# Substitutions in an antibody Fv against a DUF2470 domain-containing protein

The target is a DUF2470 domain-containing protein: MLRRPGRAGSAQPPARGRTRRDQYSGGMPHTFDDETLTGVLGHMNRDHSDDNLLIARAFSPIADVISATMTTFDGAAGQWHVITADGVEDVIQVPWPGGEIAERREVRREIVALYDAACARLGVDARPHD

The starting Fv, with its heavy and light chains each numbered sequentially: VH: QVQLQESGPGLVKPSETLSLTCTVSGFSISNYLLHWVRQAPGKGLEWLGVIKQRGKTHYNTPFTSRLTISVDTSKNQFSLKLSSVTAADTAVYYCARFDFHALDHWGQGTLVTVSS VL: EIVLTQSPDFQSVTPKEKVTITCRASQSVFGFLHWYQQKPDQSPKLLIKHASTLESGIPSRFSGSGSGTDFTLTINSLEAEDAATYYCQQGLGQLLTFGQGTKLEIK

Computed backbone of the complex, before any changes:
């Protein structure tokens, strides 16, 4: 059960004037390999679905989220598919609290930090981390 | 090229409604949020509010009873209305684009003076 | 409400000096802290987002650091055009807040 990501990272400037990519700092965000993606997404969606929901509720630009599934991530952000109480589906991106990252241990660290930030934003007591 | 431009009357009488429009170009409003910020002469920046995708709004606490922020997606326009204005509402008003990190592009700002 | 307190309120500086401006948050904002520059009679301009990431087109003499409650903006070799007011802004809360500003003037 994956609950505690690692830490370290670097950032690069984003391309100017672009759509979703312009929402991230630095240039092109780091792309993780399939093993890292599958491992992290599987862990979050099987073992930490409640964390996904808390993160989405805290940071979604859309209100009333009742379901959230982590769909992918890169060096700049995580991405969640969300469903609202009235059945609207959308995709949201939430930047890593510590900035851009490039290593797998940093992904785990940033997910923990994002969960803690979500709890702080929502006024919910964060559970202890192992 | 990303551009935001505020427009509206520069002079508003006390007790009336301040009404401003922000017209944007060079980006899709579906990918960004717009915020309103103001600055009284010689003072700091004061956040007013945001309209989220699908029209949900969040307003700074002092303005919840007087502020209305709305969007017209067909015109690529955002609007601000502040009712029951006083001299304390005299400020430069900005619209600014939120890139889900920070306010990365700002309009030129428009001075609104509240005076008899 | 998350209060941001900047230091100093005002500083008179000489070109080529290193300048440090601090921002302290009343509670942790994690890395959700951004810096803006506002020159006289201009709108604010984003300098640094997410504590330390330099916005595209901003000179490399600007840098940011910090996390949690304590953040620093550094101008490593001040230029005359850097005379401006600098604001920090937190993005953790649903309601955004700005610091009170730090005005830099050139001697």

All structures and changes in binding described here are computed predictions, not measurements.

## 1. Light F30S + L92K

With light F30S + L92K, the binder is predicted to bind the target far less avidly. In the starting design, light Phe30 in CDR-L1 rests against target Asp116, Ala117 and Ala120 on a helix. Light Leu92 in CDR-L3 also touches Ala117, and its backbone hydrogen-bonds to target Arg121. Both nonpolar side chains become polar, and the candidate has no reliable pose. The starting design stays.

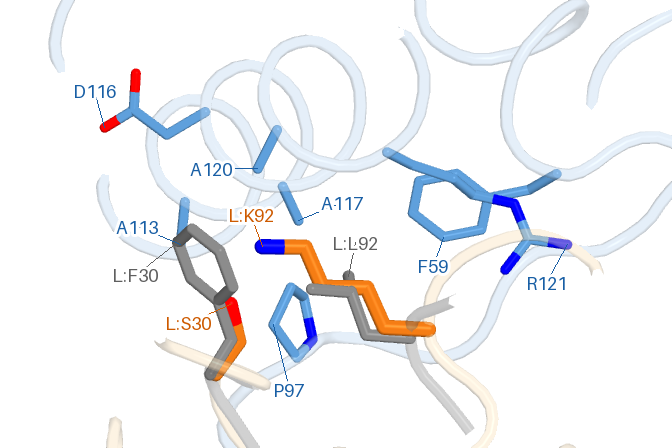
Light F30S + L92K near target Asp116, Ala117, Ala120 and Arg121, with old side chains gray, new ones orange and target residues blue. These views use one predicted model apiece and draw its polar contacts as dashes; some don't hold up in repeat predictions, and the text doesn't count them.

## 2. Light F30A

Once light F30A is introduced, the predicted interaction weakens greatly, and no convincing complex forms. This candidate isolates light Phe30. A methyl group probably cannot cover the surface that the ring occupies over target Ala117 and Ala120, so phenylalanine is kept.

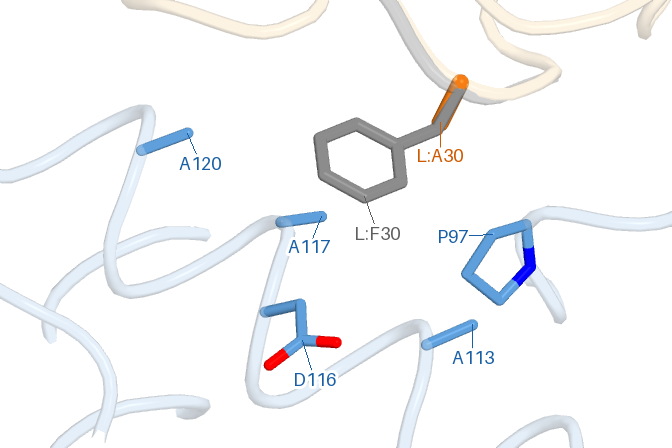
Light F30A on the earlier pose, beside target Asp116, Ala117 and Ala120.

## 3. Heavy R54S

According to the prediction, heavy R54S makes the binder much worse at holding the target. Heavy Arg54 in CDR-H2 forms a salt bridge with Asp86 in a target loop. Serine has neither the charge nor the reach to replace it, which may explain why the candidate cannot be placed with confidence. Arginine stays.

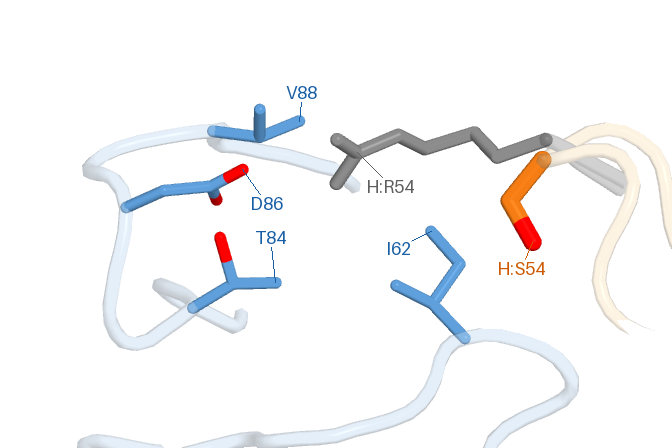
Heavy R54S on the earlier pose, beside target Ile62 and Asp86.

## 4. Light F30L

Light F30L is expected to impair binding severely, and it gives no dependable pose. Leucine preserves the hydrophobic character of light Phe30 and more of its bulk than alanine does, yet it too is rejected. The helical patch around target Ala117 seems to need the broad, flat face of a ring.

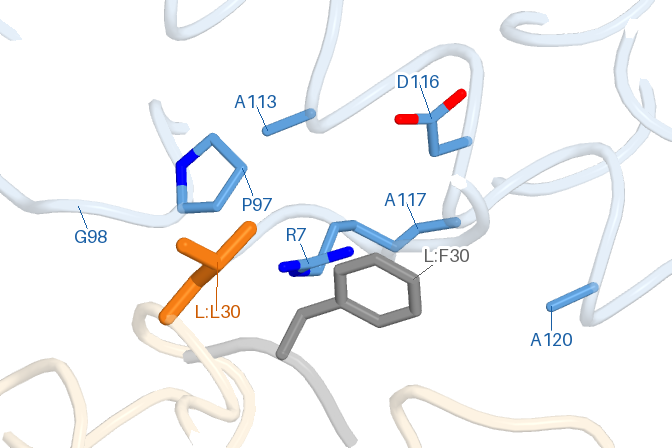
Light F30L with target Pro97, Asp116, Ala117 and Ala120.

## 5. Heavy R54T + light L92I

As for heavy R54T + light L92I, the binder is predicted to bind far more loosely, in an uncertain position. Threonine, like serine, cannot form the salt bridge to target Asp86. Isoleucine changes the branching of the side chain that lay against target Ala117, but its effect cannot be separated. Neither substitution is kept.

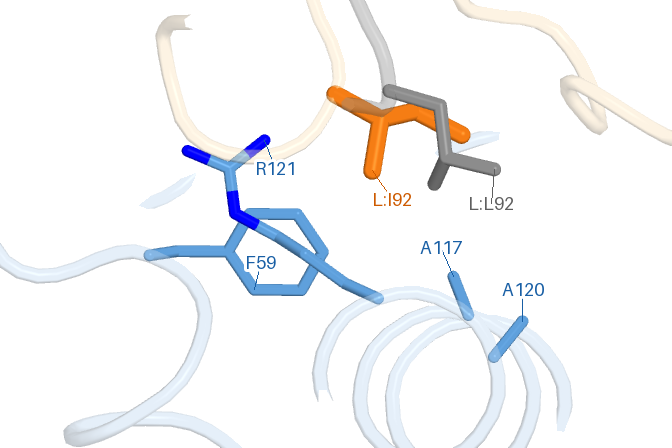
Light L92I on the earlier pose, beside target Ala117 and Arg121.

## 6. Light G31E + T53S

After light G31E + T53S, the binder is expected to bind much more loosely. Light Gly31 in CDR-L1 hydrogen-bonds to target Pro97, backbone to backbone, while light Thr53 in CDR-L2 has no consistent partner. Glutamate may crowd that close approach, although paired substitutions and an unresolved pose leave the cause open. Both are dropped.

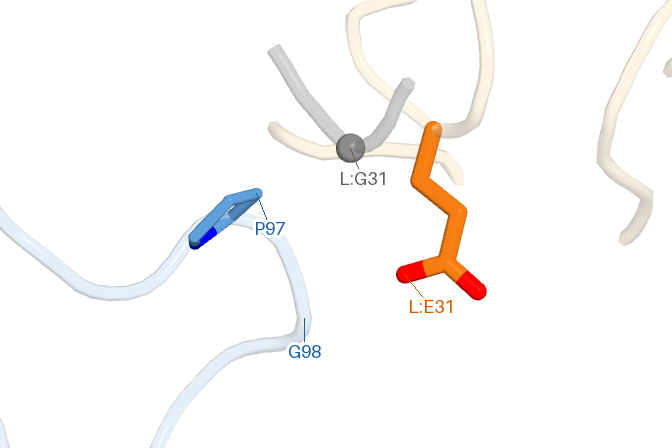
Light G31E with target Pro97 and Gly98.

## 7. Heavy Q53R + light L92K

With heavy Q53R + light L92K, the binder is expected to bind far less avidly. Heavy Gln53 in CDR-H2 only grazes target Pro61, whereas light Leu92 sits against target Ala117. Lysine there could bring a positive charge close to target Arg121, but no trustworthy pose supports this, and the new arginine may also contribute. The starting design remains the best so far.

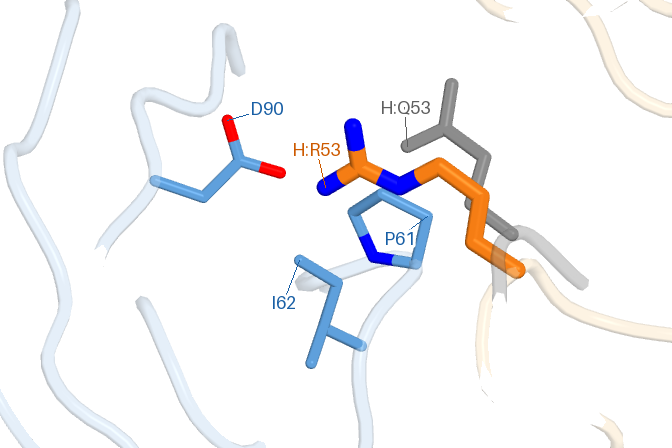
Heavy Q53R on the earlier pose, beside target Pro61, Ile62 and Asp90.

## 8. Light Q94R

Once light Q94R is introduced, the modelled interaction weakens sharply and loses its defined pose. Light Gln94 in CDR-L3 lies against target Arg121 and hydrogen-bonds to it. A neutral amide can accept a hydrogen bond from arginine, whereas another arginine would probably repel it. Glutamine is retained.

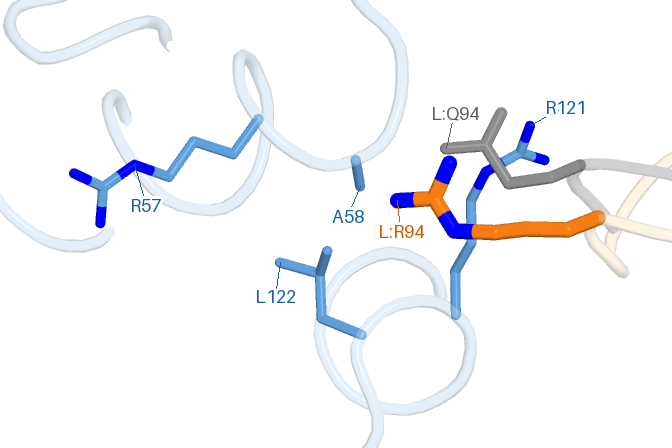
Light Q94R with target Arg57 and Arg121.

## 9. Heavy K56V + D99F

According to the prediction, heavy K56V + D99F makes the binder far worse at holding the target. Heavy Lys56 in CDR-H2 touches target Ala63, and heavy Asp99 in CDR-H3 makes no lasting target contact. Valine may be too short, or phenylalanine may disturb CDR-H3. Without a reliable pose, the contacts cannot settle this, and the pair is discarded.

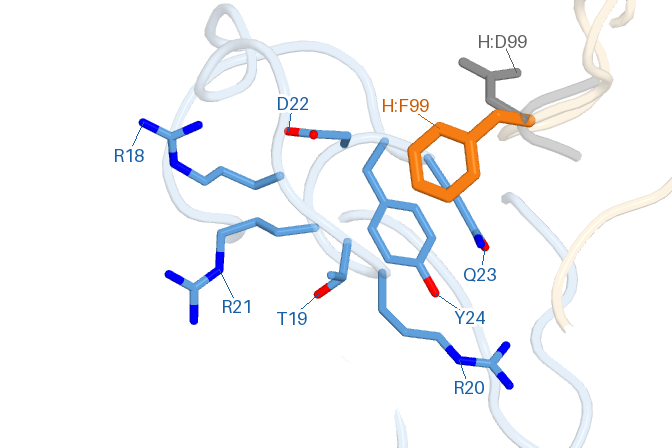
Heavy D99F on the earlier pose, with target Arg18 through Tyr24.

## 10. Heavy Q53F + F100K

Heavy Q53F + F100K is predicted to improve binding greatly. Where glutamine only brushed target Pro61, heavy Phe53 packs against Pro61 and Ile62, and its backbone hydrogen-bonds to the target backbone at Pro61 and Ala63. In CDR-H3, heavy Phe100 gives up its own contact with Pro61, and the lysine lightly touches target Gln93 and Pro95. The pose shifts, and heavy Arg54 gains contact with target Ile62.

A closer fit between CDR-H2 and this target loop plausibly explains the gain, though neither substitution can be credited alone. This candidate becomes the best design so far.

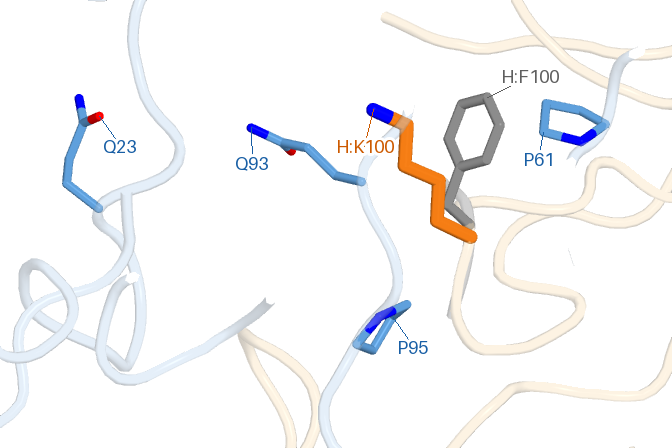
Heavy F100K with target Pro61, Gln93 and Pro95.

## 11. Heavy H101I

As for heavy H101I on this new background, the binder is predicted to bind more tightly. Both side chains at this CDR-H3 position rest on target Pro95, but nonpolar isoleucine may suit the proline ring better. The pose adjusts: light His50 in CDR-L2 gains a hydrogen bond to the backbone of target Trp96, and light Gly31 regains its backbone bond to target Pro97. The substitution is carried forward.

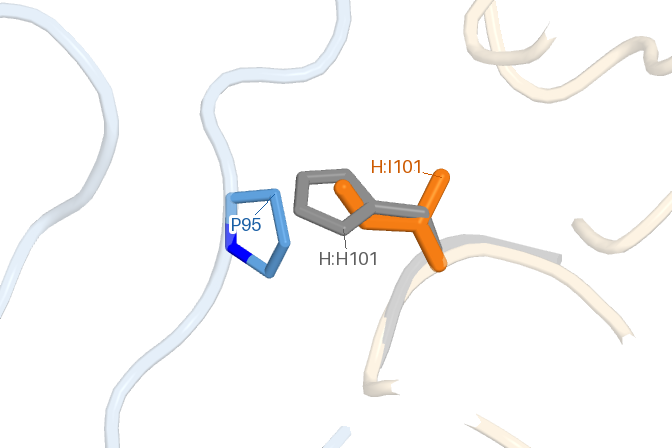
Heavy H101I with target Pro95.

## 12. Light H50V + L92Y

After light H50V + L92Y, the binder is expected to bind far more loosely than candidate 11, with no clear pose. Light His50 contacts target Pro95 and Gly99, and valine cannot reproduce its hydrogen bond to target Trp96. Tyrosine may also be too large for the place of light Leu92 beside target Ala117. Neither is adopted.

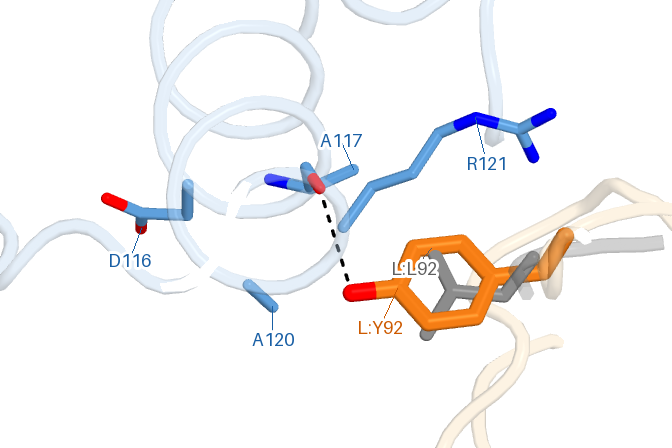
Light L92Y with target Asp116, Ala117, Ala120 and Arg121.

## 13. Heavy R54S + K100V

With heavy R54S + K100V, the binder is predicted to bind much less avidly. Serine loses the contacts of heavy Arg54 with target Asp86 and Ile62. Heavy Lys100 hydrogen-bonds to target Gln93 in the best design so far, whereas valine makes only glancing contacts.

The pose shifts, costing heavy Lys52 its hold on target Ser60 and Pro61, and heavy Phe53 its backbone bond to Pro61. New contacts, including a salt bridge from heavy Asp99 to target Arg18, apparently do not compensate. The pair is rejected.

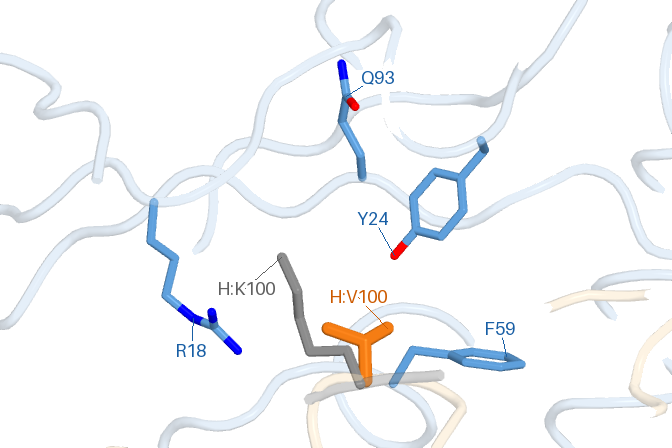
Heavy K100V, with the old binder laid onto the new pose, near target Tyr24, Phe59 and Gln93.

## 14. Heavy I29L + K52L

Once heavy I29L + K52L is introduced, the computed interaction weakens greatly and the pose becomes doubtful. Heavy Ile29 in CDR-H1 has no regular target contact. Heavy Lys52 in CDR-H2 lies along target Pro61 and hydrogen-bonds to the backbone of target Ser60. Leucine cannot donate that side-chain bond, a plausible cause that this pair does not isolate. Both original residues stay.

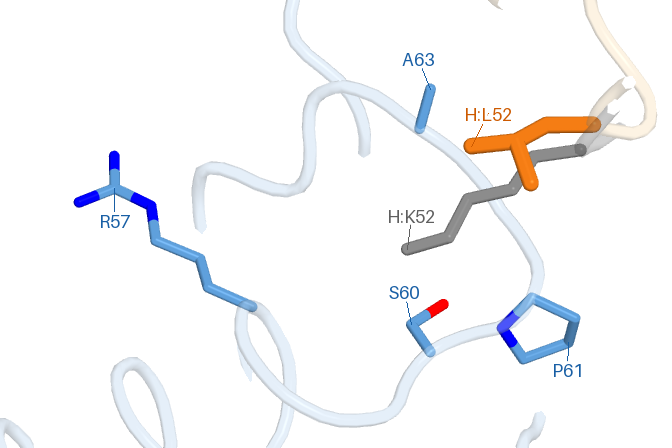
Heavy K52L on the earlier pose, beside target Ser60 and Pro61.

## 15. Light L92I + G93H

According to the prediction, light L92I + G93H makes the binder much worse at holding the target. Light Leu92 meets target Ala117 and Arg121, while light Gly93 just skims Arg121. Adding a side chain at the glycine and rebranching its neighbour may distort CDR-L3, though no credible pose emerges to show it. Neither change is kept.

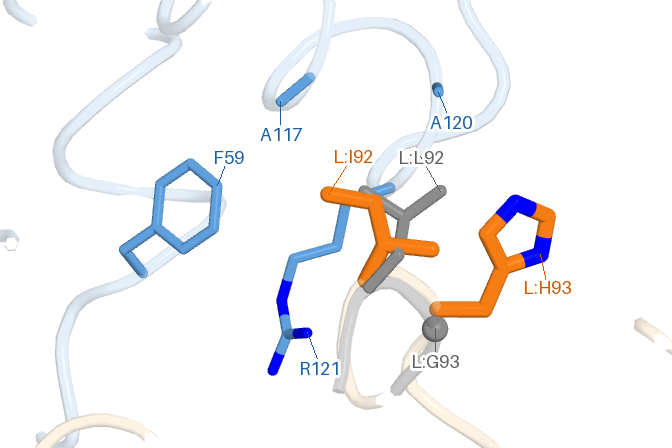
Light L92I + G93H with target Phe59, Ala117 and Arg121.

## 16. Heavy L33H

Heavy L33H is predicted to impair binding severely. This CDR-H1 position still contacts target Pro61, but the pose shifts. Heavy Phe53 loses its backbone bonds to target Pro61 and Ala63 and its packing against Ile62, while heavy Lys52 approaches the like-charged target Arg121. Heavy Arg54 gains a salt bridge to target Asp90, seemingly too little in return. Leucine appears to help seat CDR-H2 and is retained.

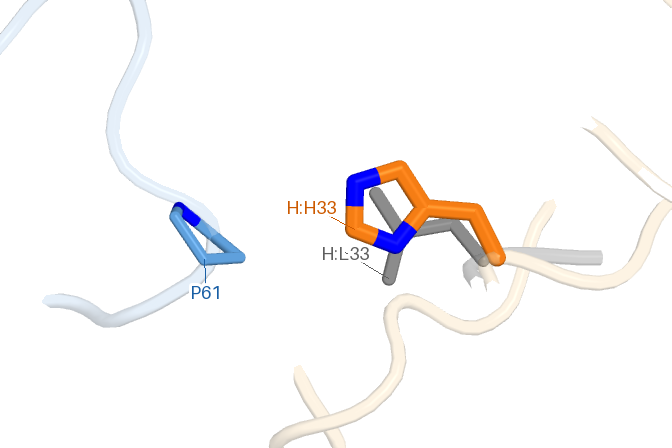
Heavy L33H with target Pro61.

## 17. Heavy K52M

In the case of heavy K52M, the binder is expected to bind far more loosely. Methionine contacts target Pro61 and Ile92 in a different pose, without the hydrogen bond to target Ser60. Since methionine is similar in length to lysine, the missing amino group probably matters, consistent with leucine in candidate 14. Lysine stays.

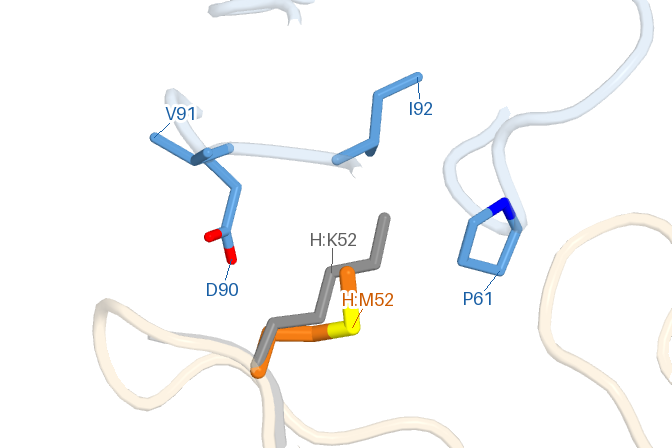
Heavy K52M, with the old binder laid onto the new pose, near target Pro61 and Ile92.

## The resulting design and what the target favors

The best design overall is candidate 11, which carries heavy Q53F + F100K + H101I and is predicted to bind far better than the starting design.

Its sequence is: VH: QVQLQESGPGLVKPSETLSLTCTVSGFSISNYLLHWVRQAPGKGLEWLGVIKFRGKTHYNTPFTSRLTISVDTSKNQFSLKLSSVTAADTAVYYCARFDKIALDHWGQGTLVTVSS VL: EIVLTQSPDFQSVTPKEKVTITCRASQSVFGFLHWYQQKPDQSPKLLIKHASTLESGIPSRFSGSGSGTDFTLTINSLEAEDAATYYCQQGLGQLLTFGQGTKLEIK

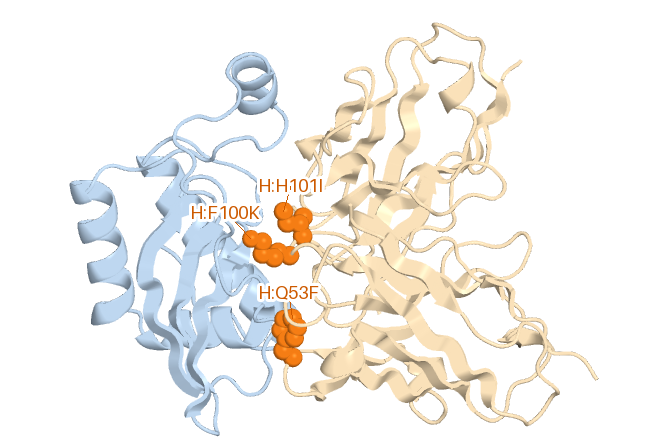
The whole complex, with the target pale blue, the binder pale orange and the side chains of heavy Q53F + F100K + H101I as orange spheres.

At the target loop from Ser60 to Ala63, the predictions favor nonpolar packing combined with hydrogen bonds to the backbone. This means aliphatic heavy Leu33, the amino group of heavy Lys52 and aromatic heavy Phe53, whose benefit is seen only together with heavy Lys100. Nearby, target Asp86 calls for the long, positive side chain of heavy Arg54.

Along target Gln93 to Pro97, they favor hydrophobic heavy Ile101 against Pro95, with hydrogen bonds from heavy Lys100, light His50 and the backbone of light Gly31. On the target helix, they favor the ring of light Phe30 over Asp116 and Ala117, and neutral light Gln94 beside Arg121. Light Leu92 also sits there, although it is never varied alone.

The predictions argue against shrinking light Phe30, removing the charge of heavy Lys52 or Arg54, placing a polar ring at heavy position 33, or bringing positive charge up to target Arg121.